Biochemist: The target is a DUF3887 domain-containing protein from an unclassified Rhodanobacter. The binder is an 82-residue minibinder.
Target sequence: MSSKLLDDLDHGQYAAAGADFDTKMKVLTPERLQSFWEKLPERWGALGARDNARLVQKDGNDIVVTPLHFGDKVANAVVVCTPAGQISGFHVFLQP
Starting binder sequence: SSVRDAFETADFFLEQFDGEIPPIMAELMGDYMLEMLREYAREMGKEKELKELAEKLKKTKTRKEFKEVIEELKELMGYKDD

In silico complex, binder last:
């Protein structure tokens, strides 16, 4: 689920990226996802390697954290997956 | 700095939403802001205030509420946008 989201974003497939969003997350339209995703390398550097994802369980949700390398910066792509198989959260958090 | 990184992350978060914020995302942002700012707030003697604002951030339900708390955090930390 989370790797598919990131793969879709990498390939410019913004409608597909949001296909598993829950109702609240669907406010992130394909246009808004595109704007968000494309701004990250503009501010932080060209997107490069993806490190191994890790899973954290919280409040009945699976939270998948994937480190992404933007030039010399590292940011965590965080995807929240519900037990029903929907994405209820997504953001990219710049590491120190 | 981790203060600049934290506020850049928060500004990008605000660009993702135009109304309601998913509760789990507000929770994650509150935990994130606390983690990123705690050492600096402690050095300034403001760790209690930071914890209170981080909890307030986790309870926000709209972009407007979230932005207002982010501005309070910026003021607390003495952070000025470029």
């Amino acid at each position: 689920m989370s790797s598919k989201l990131l793969d879709d974003l990498d390939h410019g497939q913004y409608a597909a990226a949001g296909a598993d969003f829950d109702t609240k997350m669907k406010v992130l339209t394909p246009e808004r996802l595109q704007s968000f995703w494309e701004k990250l390398p503009e501010r932080w550097g060209a997107l490069g390697a993806r490190d191994n994802a890790r899973l954290v369980q919280k409040d009945g949700n699976d939270i998948v954290v994937t480190p992404l390398h933007f030039g010399d910066k590292v940011a965590n792509a965080v995807v929240v997956c519900t037990p029903a198989g929907q994405i209820s959260g997504f953001h990219v958090f710049l590491q120190p | 700095s981790s203060v600049r990184d934290a506020f850049e992350t928060a500004d990008f978060f605000l660009e993702q939403f135009d109304g309601e914020i998913p509760p789990i995302m507000a929770e994650l942002m509150g935990d994130y802001m606390l983690e990123m700012l705690r050492e600096y707030a402690r050095e300034m003697g403001k760790e209690k205030e930071l914890k209170e604002l981080a909890e307030k951030l986790k309870k926000t339900k709209t972009r407007k509420e979230f932005k207002e708390v982010i501005e309070e955090l910026k003021e607390l930390m003495g952070y000025k946008d470029d």
All structures and all effects on binding discussed here are computed predictions, not measurements.

Biochemist: The first mutant carries p.Thr9Ser + p.Phe12Trp, both on the binder's helix 1. How does it compare with the starting design?

Structural biologist: It is predicted to diminish binding, so the starting design remains the working design. There, Thr9 lies against the target's Phe93, its side chain hydrogen-bonds to the backbone of Leu94, and its own backbone bonds to His91. Ser9 keeps only faint contact with His91 and Phe93. Phe12 sits among the target's Lys39, Leu40, Arg43 and Trp44, whereas Trp12 reaches only Lys39 and Arg43. Both positions lose contacts, so the pair can't say which edit matters more.

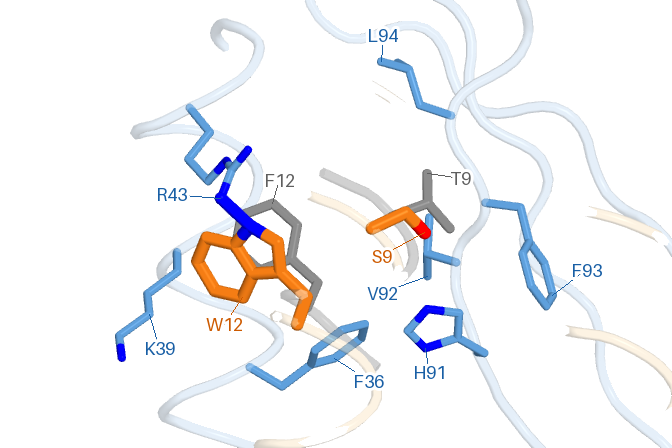
Close-up of p.Thr9Ser + p.Phe12Trp, with the old side chains in gray, the new ones in orange and target residues including His91, Phe93, Lys39 and Arg43 in blue. Each close-up shows one of several predicted models, with close polar atoms joined by dashes; the text follows the consensus of the predictions, so the two can differ.

Biochemist: What does p.Phe12Trp do alone?

Structural biologist: Alone, it is predicted to diminish binding strongly, and the working design stays as it was. Trp12 still touches the target's Lys39, Leu40 and Arg43 but loses Trp44. Nearby, the binder's Glu8 gives up its hydrogen bond to Trp44, and Thr9 its side-chain bond to the Leu94 backbone. A likely reason is size: Trp is bulkier than Phe and may not fit this site without disturbing its neighbors.

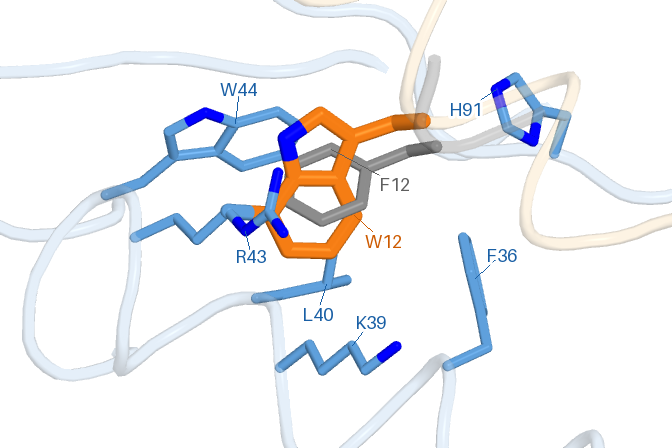
Close-up of p.Phe12Trp with the target's Phe36, Lys39, Leu40, Arg43, Trp44 and His91.

Biochemist: On helix 2, what about p.Met36Val?

Structural biologist: This one is predicted to leave binding about the same, and it is not carried forward. Met36 rests on the target's Pro96, and so does the shorter Val36. The binder's Ile24 loses its contact with Ser88, with no clear cost. Probably either nonpolar side chain is enough beside a proline.

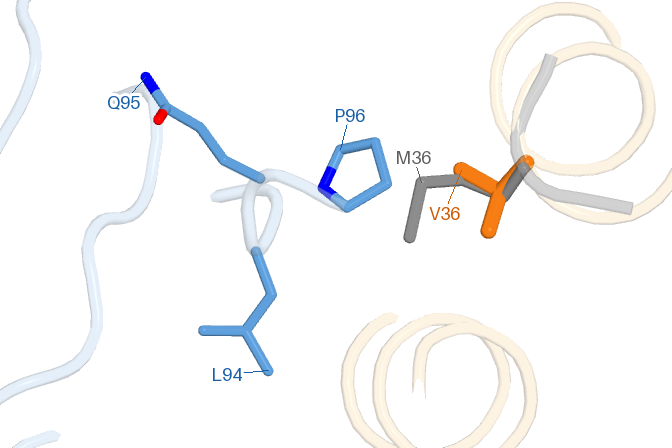
Close-up of p.Met36Val with the target's Leu94, Gln95 and Pro96.

Biochemist: Also on helix 2, how does p.Tyr32Val fare?

Structural biologist: It is predicted to diminish binding strongly, so Tyr32 stays. In the working design, its ring lies against the target's Phe93 while its side chain hydrogen-bonds to the backbone of Leu94. The model doesn't place the Val32 mutant reliably, so its contacts can't be read. Still, valine has neither an aromatic ring nor a hydroxyl, and could not replace both interactions.

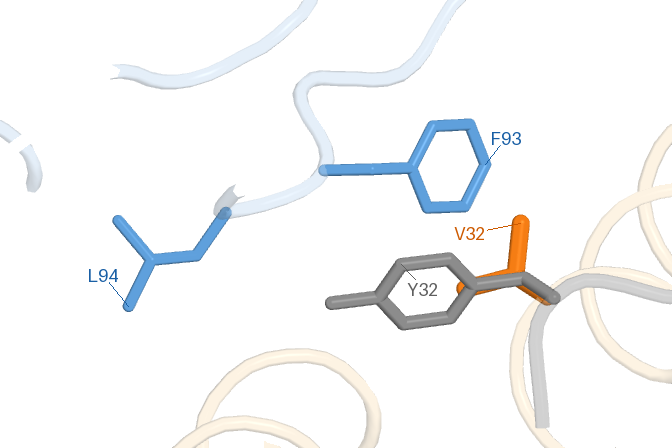
Close-up of p.Tyr32Val with the target's Phe93 and Leu94.

Biochemist: The next mutant pairs p.Thr9Trp on helix 1 with p.Met25Gly on helix 2. What happens?

Structural biologist: The pair is predicted to diminish binding strongly, and neither edit is kept. Thr9 has the contacts with His91, Phe93 and Leu94 already described, and Met25 covers the target's Gly89, Phe90 and His91. The mutant's placement is too uncertain to list new contacts. One edit adds a large ring and the other removes a whole side chain. Either could be harmful, and the result doesn't separate them.

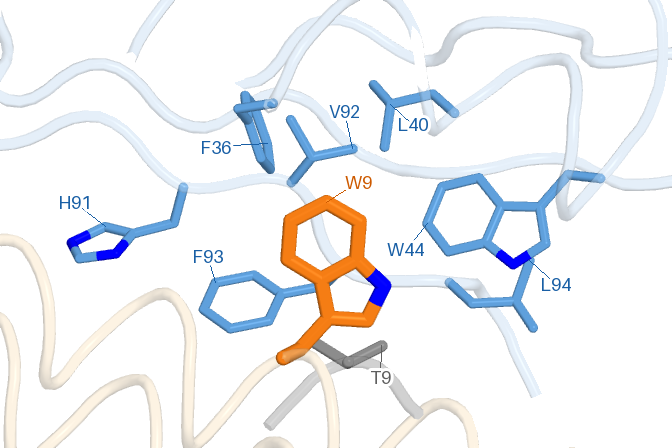
Close-up of p.Thr9Trp with target residues including Trp44, His91, Phe93 and Leu94.

Biochemist: Back at position 12, what does a charged side chain do, as in p.Phe12Glu?

Structural biologist: It is predicted to diminish binding, and Phe12 stays. Glu12 touches only the target's Phe36, losing Lys39, Leu40, Arg43 and Trp44. Opposite charges might have been expected to draw it to Lys39 or Arg43, but the model shows no such contact. Elsewhere, Ile24 gains Asn61 and Glu35 gains Pro96, while the side-chain bonds of Glu8 to Trp44 and Thr9 to the Leu94 backbone disappear. The likely problem is a charged group replacing a nonpolar ring.

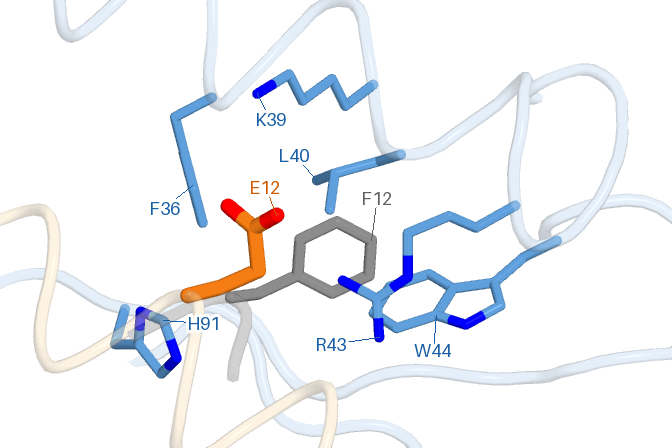
Close-up of p.Phe12Glu with target residues including Phe36, Lys39, Leu40, Arg43 and Trp44.

Biochemist: In the loop after helix 1, what does p.Phe17Leu change?

Structural biologist: Binding is predicted to stay about level, and the edit is not adopted. Phe17 touches the target's Val27, and its backbone hydrogen-bonds to Arg32. Leu17 loses the first contact but keeps the second, which is unsurprising for a bond that doesn't use the side chain. Other changes go both ways: the binder's Asp5 gains a salt bridge with Lys73, while Gln16 loses its bond to the Phe90 backbone.

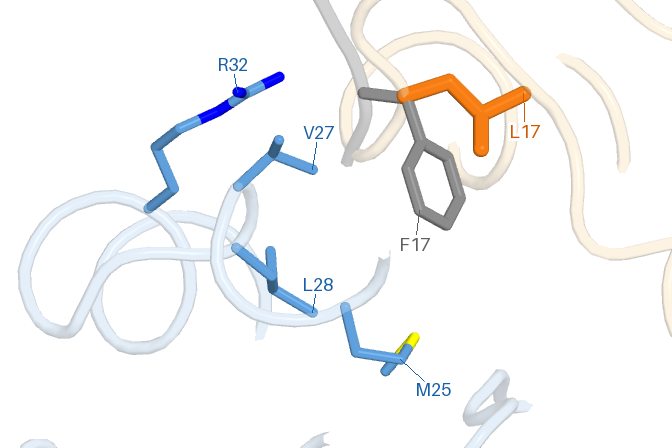
Close-up of p.Phe17Leu with the target's Met25, Val27, Leu28 and Arg32.

Biochemist: And p.Pro22Tyr + p.Tyr32Phe, one in the loop and one on helix 2?

Structural biologist: Together they are predicted to diminish binding strongly, so the working design is unchanged. Pro22 touches the target's Met25. Tyr22 instead lies against Lys24 and Ser88 and hydrogen-bonds to the target's Asp22. Phe32 keeps the contact with Phe93 but, having no hydroxyl, loses the bond to the Leu94 backbone. Thr9 and Gln16 also lose side-chain bonds to the target's backbone. The new contacts at position 22 evidently don't compensate, but the blame can't be divided between the edits.

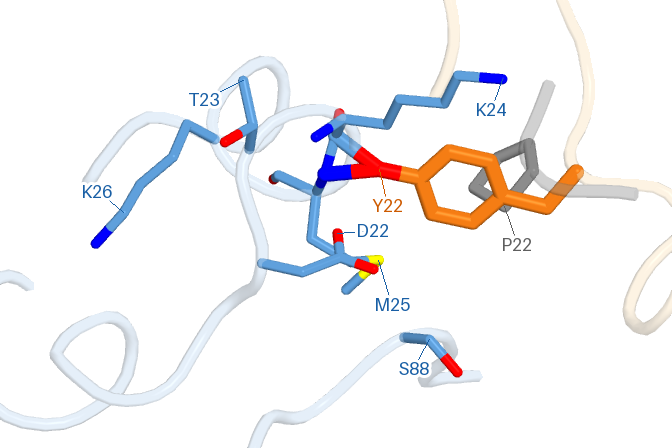
Close-up of p.Pro22Tyr with target residues including Asp22, Lys24, Met25 and Ser88.

Biochemist: What about p.Glu8Asp + p.Glu35Leu, on helices 1 and 2?

Structural biologist: This mutant is predicted to boost binding and becomes the working design, with Asp8 and Leu35 carried forward. The local contacts don't explain why. Glu8 has a salt bridge with the target's Arg43 and a hydrogen bond to Trp44, while the shorter Asp8 only grazes that area. Position 35 has no steady contact before or after. The gains lie elsewhere: Asp5 pairs with Lys73, Phe12 reaches Phe36, and Tyr32 reaches Leu94. The credit belongs to the pair.

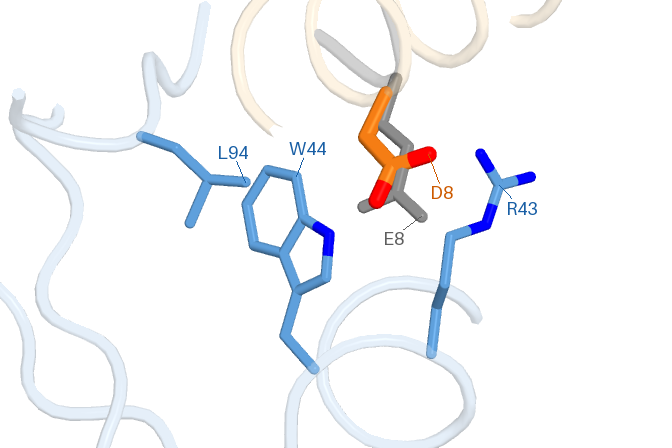
Close-up of p.Glu8Asp with the target's Arg43, Trp44 and Leu94.

Biochemist: On that new working design, what does p.Asp18Asn do in the loop?

Structural biologist: It is predicted to make almost no difference, and Asp18 is retained. Asp18 only skims the target's Arg32, while Asn18 sits more firmly against it. The edit gives up a negative charge beside a positive one, but with so little contact to begin with, there was probably little attraction to lose.

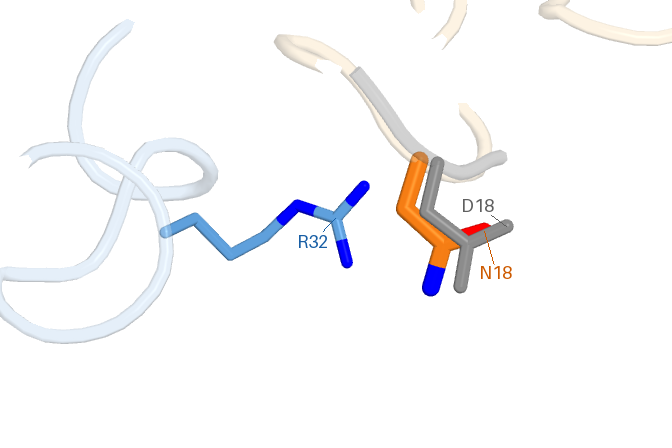
Close-up of p.Asp18Asn with the target's Arg32.

Biochemist: Now two neighbors on helix 2: p.Ile24Thr + p.Met25Arg.

Structural biologist: The double edit is predicted to diminish binding strongly, and it is dropped. The whole binder settles differently on the target. Ile24 had touched Val80 and Ser88, whereas Thr24 meets Lys58 and hydrogen-bonds to Asp59. Met25 had covered Gly89, Phe90 and His91, whereas Arg25 lies on Val80 and bonds to Ser88, both side chain and backbone. Asp5 now engages Arg43 and Trp44, but Thr9 loses its bonds to His91 and Leu94. One plausible cost is swapping two nonpolar side chains for polar ones, one of them charged, though the edits can't be separated.

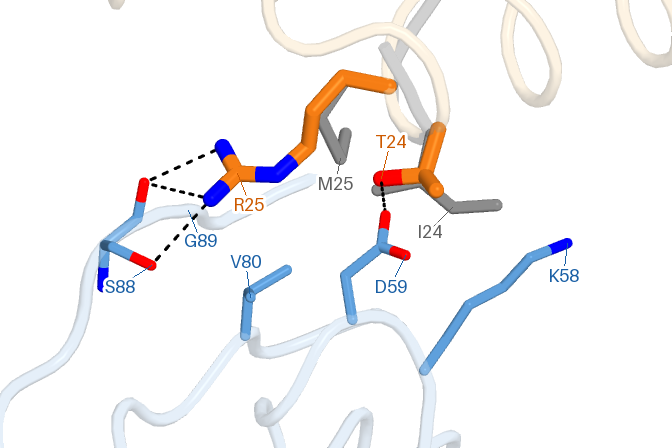
Close-up of p.Ile24Thr + p.Met25Arg, the old binder laid onto the new pose, with the target's Lys58, Asp59, Val80, Ser88 and Gly89.

Biochemist: What of p.Met29Phe, further along helix 2?

Structural biologist: It is predicted to leave binding essentially unchanged, and Met29 stays. Met29 rests on the target's Phe93, and Phe29 covers both Phe93 and His91. The extra contact brings no predicted gain. Both side chains are large and nonpolar, which may be all this spot asks for.

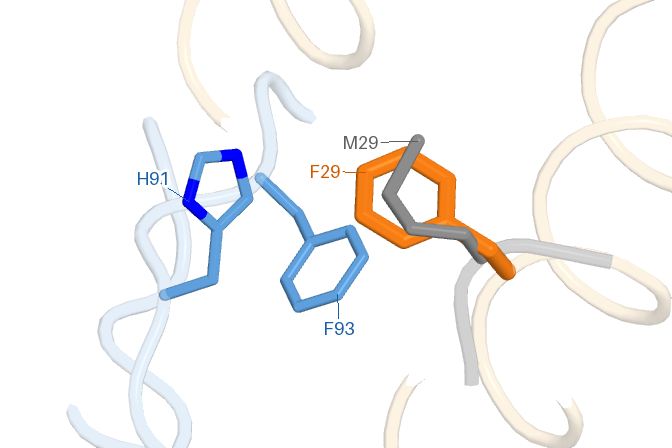
Close-up of p.Met29Phe with the target's His91 and Phe93.

Biochemist: Tryptophan again at 12, this time with a helix 2 edit: p.Phe12Trp + p.Glu27Leu?

Structural biologist: The combination is predicted to diminish binding strongly, so neither edit is kept. Trp12 touches the same residues as Phe12 in this working design: Phe36, Lys39, Leu40, Arg43 and Trp44. Glu27 sits near the target's Asp59, a like charge, and Leu27 instead lies against Lys58. Asp5 loses its salt bridge with Lys73, and Thr9 its bond to the Leu94 backbone. The contacts at the two edited positions don't account for so large a drop, though it agrees with Trp12 alone.

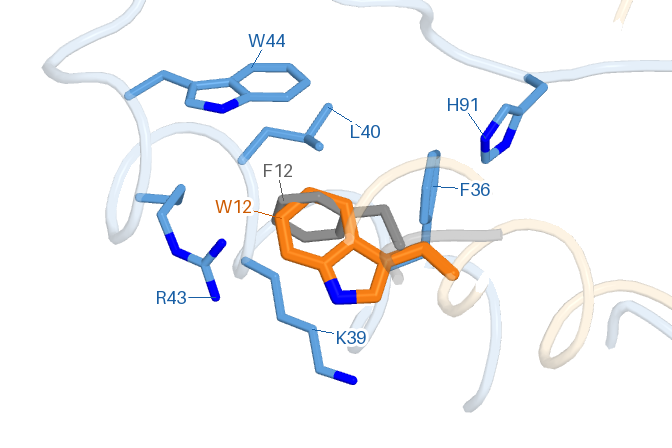
Close-up of p.Phe12Trp with target residues including Phe36, Lys39, Leu40, Arg43 and Trp44.

Biochemist: And p.Thr9Ser + p.Phe17Tyr?

Structural biologist: That mutant is predicted to diminish binding, and the working design stands. Ser9 keeps the backbone bond to His91 and adds another hydrogen bond to that residue, but loses Phe93 and the bond to the Leu94 backbone. Tyr17 keeps Met25, trades Val27 for Leu28, and bonds to the Phe90 backbone. Serine lacks threonine's methyl group, which may explain the lost contact with Phe93. The pair doesn't show which edit costs more.

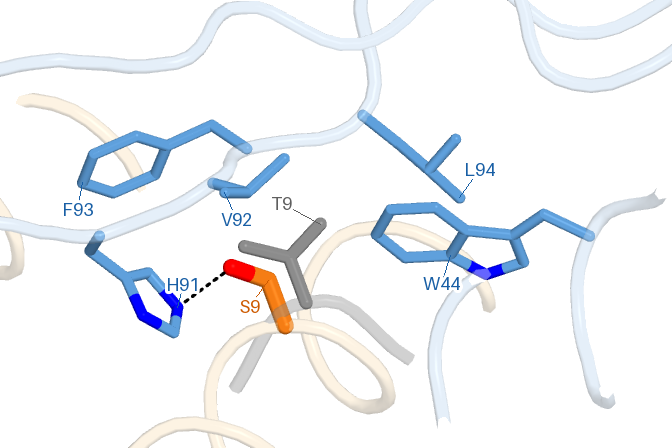
Close-up of p.Thr9Ser with target residues including His91, Phe93 and Leu94.

Biochemist: How about p.Pro22Val + p.Glu27Asn?

Structural biologist: Predicted binding hardly moves, and the edits are not carried forward. Val22 keeps Pro22's contact with the target's Met25 and adds Lys24. Asn27 has no steady contact, but it also removes the like charge near Asp59. Small nonpolar side chains seem interchangeable at 22, at least in this pairing.

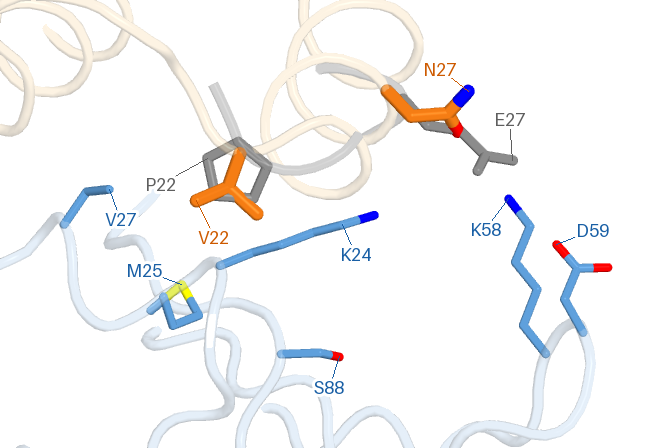
Close-up of p.Pro22Val + p.Glu27Asn with target residues including Lys24, Met25, Lys58 and Asp59.

Biochemist: What does p.Met25Gln do on its own?

Structural biologist: It is predicted to boost binding, and Gln25 joins the working design. The binder again shifts on the target. Met25's contacts with Gly89, Phe90 and His91 give way to contact with Val80 and hydrogen bonds to His91 and to Ser88, both side chain and backbone. Asp5 now bonds to Trp44 and Asp8 meets Arg43, although Thr9 loses its bonds to His91 and Leu94. Glutamine is polar but uncharged, which probably suits a site offering hydrogen bonds beside a nonpolar valine.

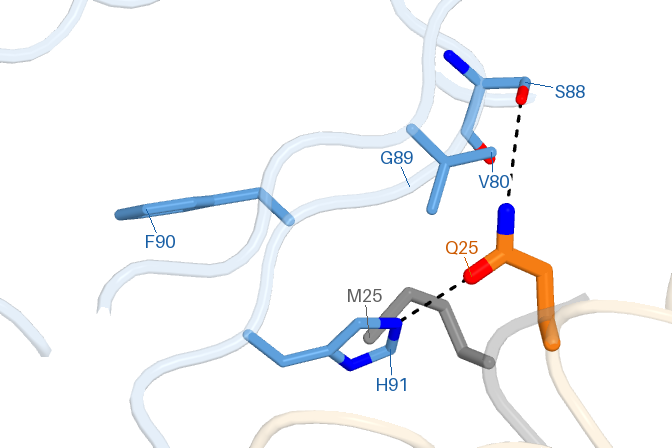
Close-up of p.Met25Gln with the target's Val80, Ser88, Gly89, Phe90 and His91.

Biochemist: Which design is best overall, and what does this target want?

Structural biologist: The best is the starting design plus p.Glu8Asp + p.Met25Gln + p.Glu35Leu, predicted to boost binding by a large margin over the start.
Final binder sequence: SSVRDAFDTADFFLEQFDGEIPPIQAELMGDYMLLMLREYAREMGKEKELKELAEKLKKTKTRKEFKEVIEELKELMGYKDD

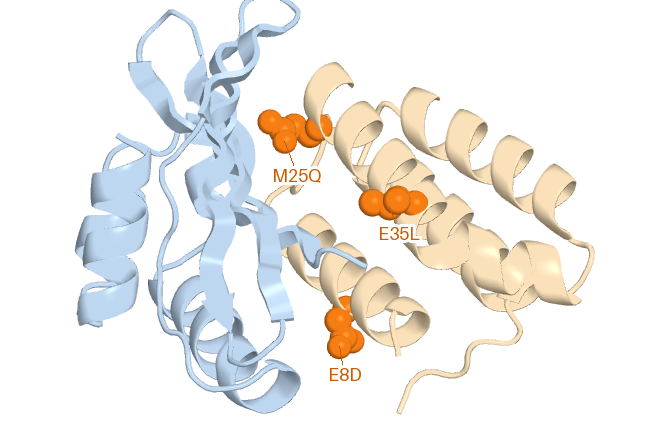
The whole final complex, with the target in pale blue, the binder in pale orange and the side chains that differ from the start as orange spheres.

Structural biologist: The predictions favor phenylalanine at 12, against the target's Leu28, Phe36 and Phe90 in the final model. Glutamate is worse there, and every mutant with tryptophan loses. They favor tyrosine at 32, whose ring meets Phe93 and whose side chain bonds to the Leu94 backbone. Valine fails there, and phenylalanine fails in a pair. At 25, they favor a neutral polar side chain that can bond to Ser88 and His91; glycine and arginine appear only in losing pairs.

Biochemist: And the less certain positions?

Structural biologist: Threonine at 9 looks worth keeping, but it was never changed alone. Asp8 and Leu35 are favored as a pair; in the final model, Asp8 forms a salt bridge with Arg43 and Leu35 touches Pro96. Positions 18, 29 and 36 tolerate the single edits tried, as does 17 with leucine. What the predictions advise against is extra bulk or charge at 12, losing the ring at 32, and assuming that more contacts mean tighter binding.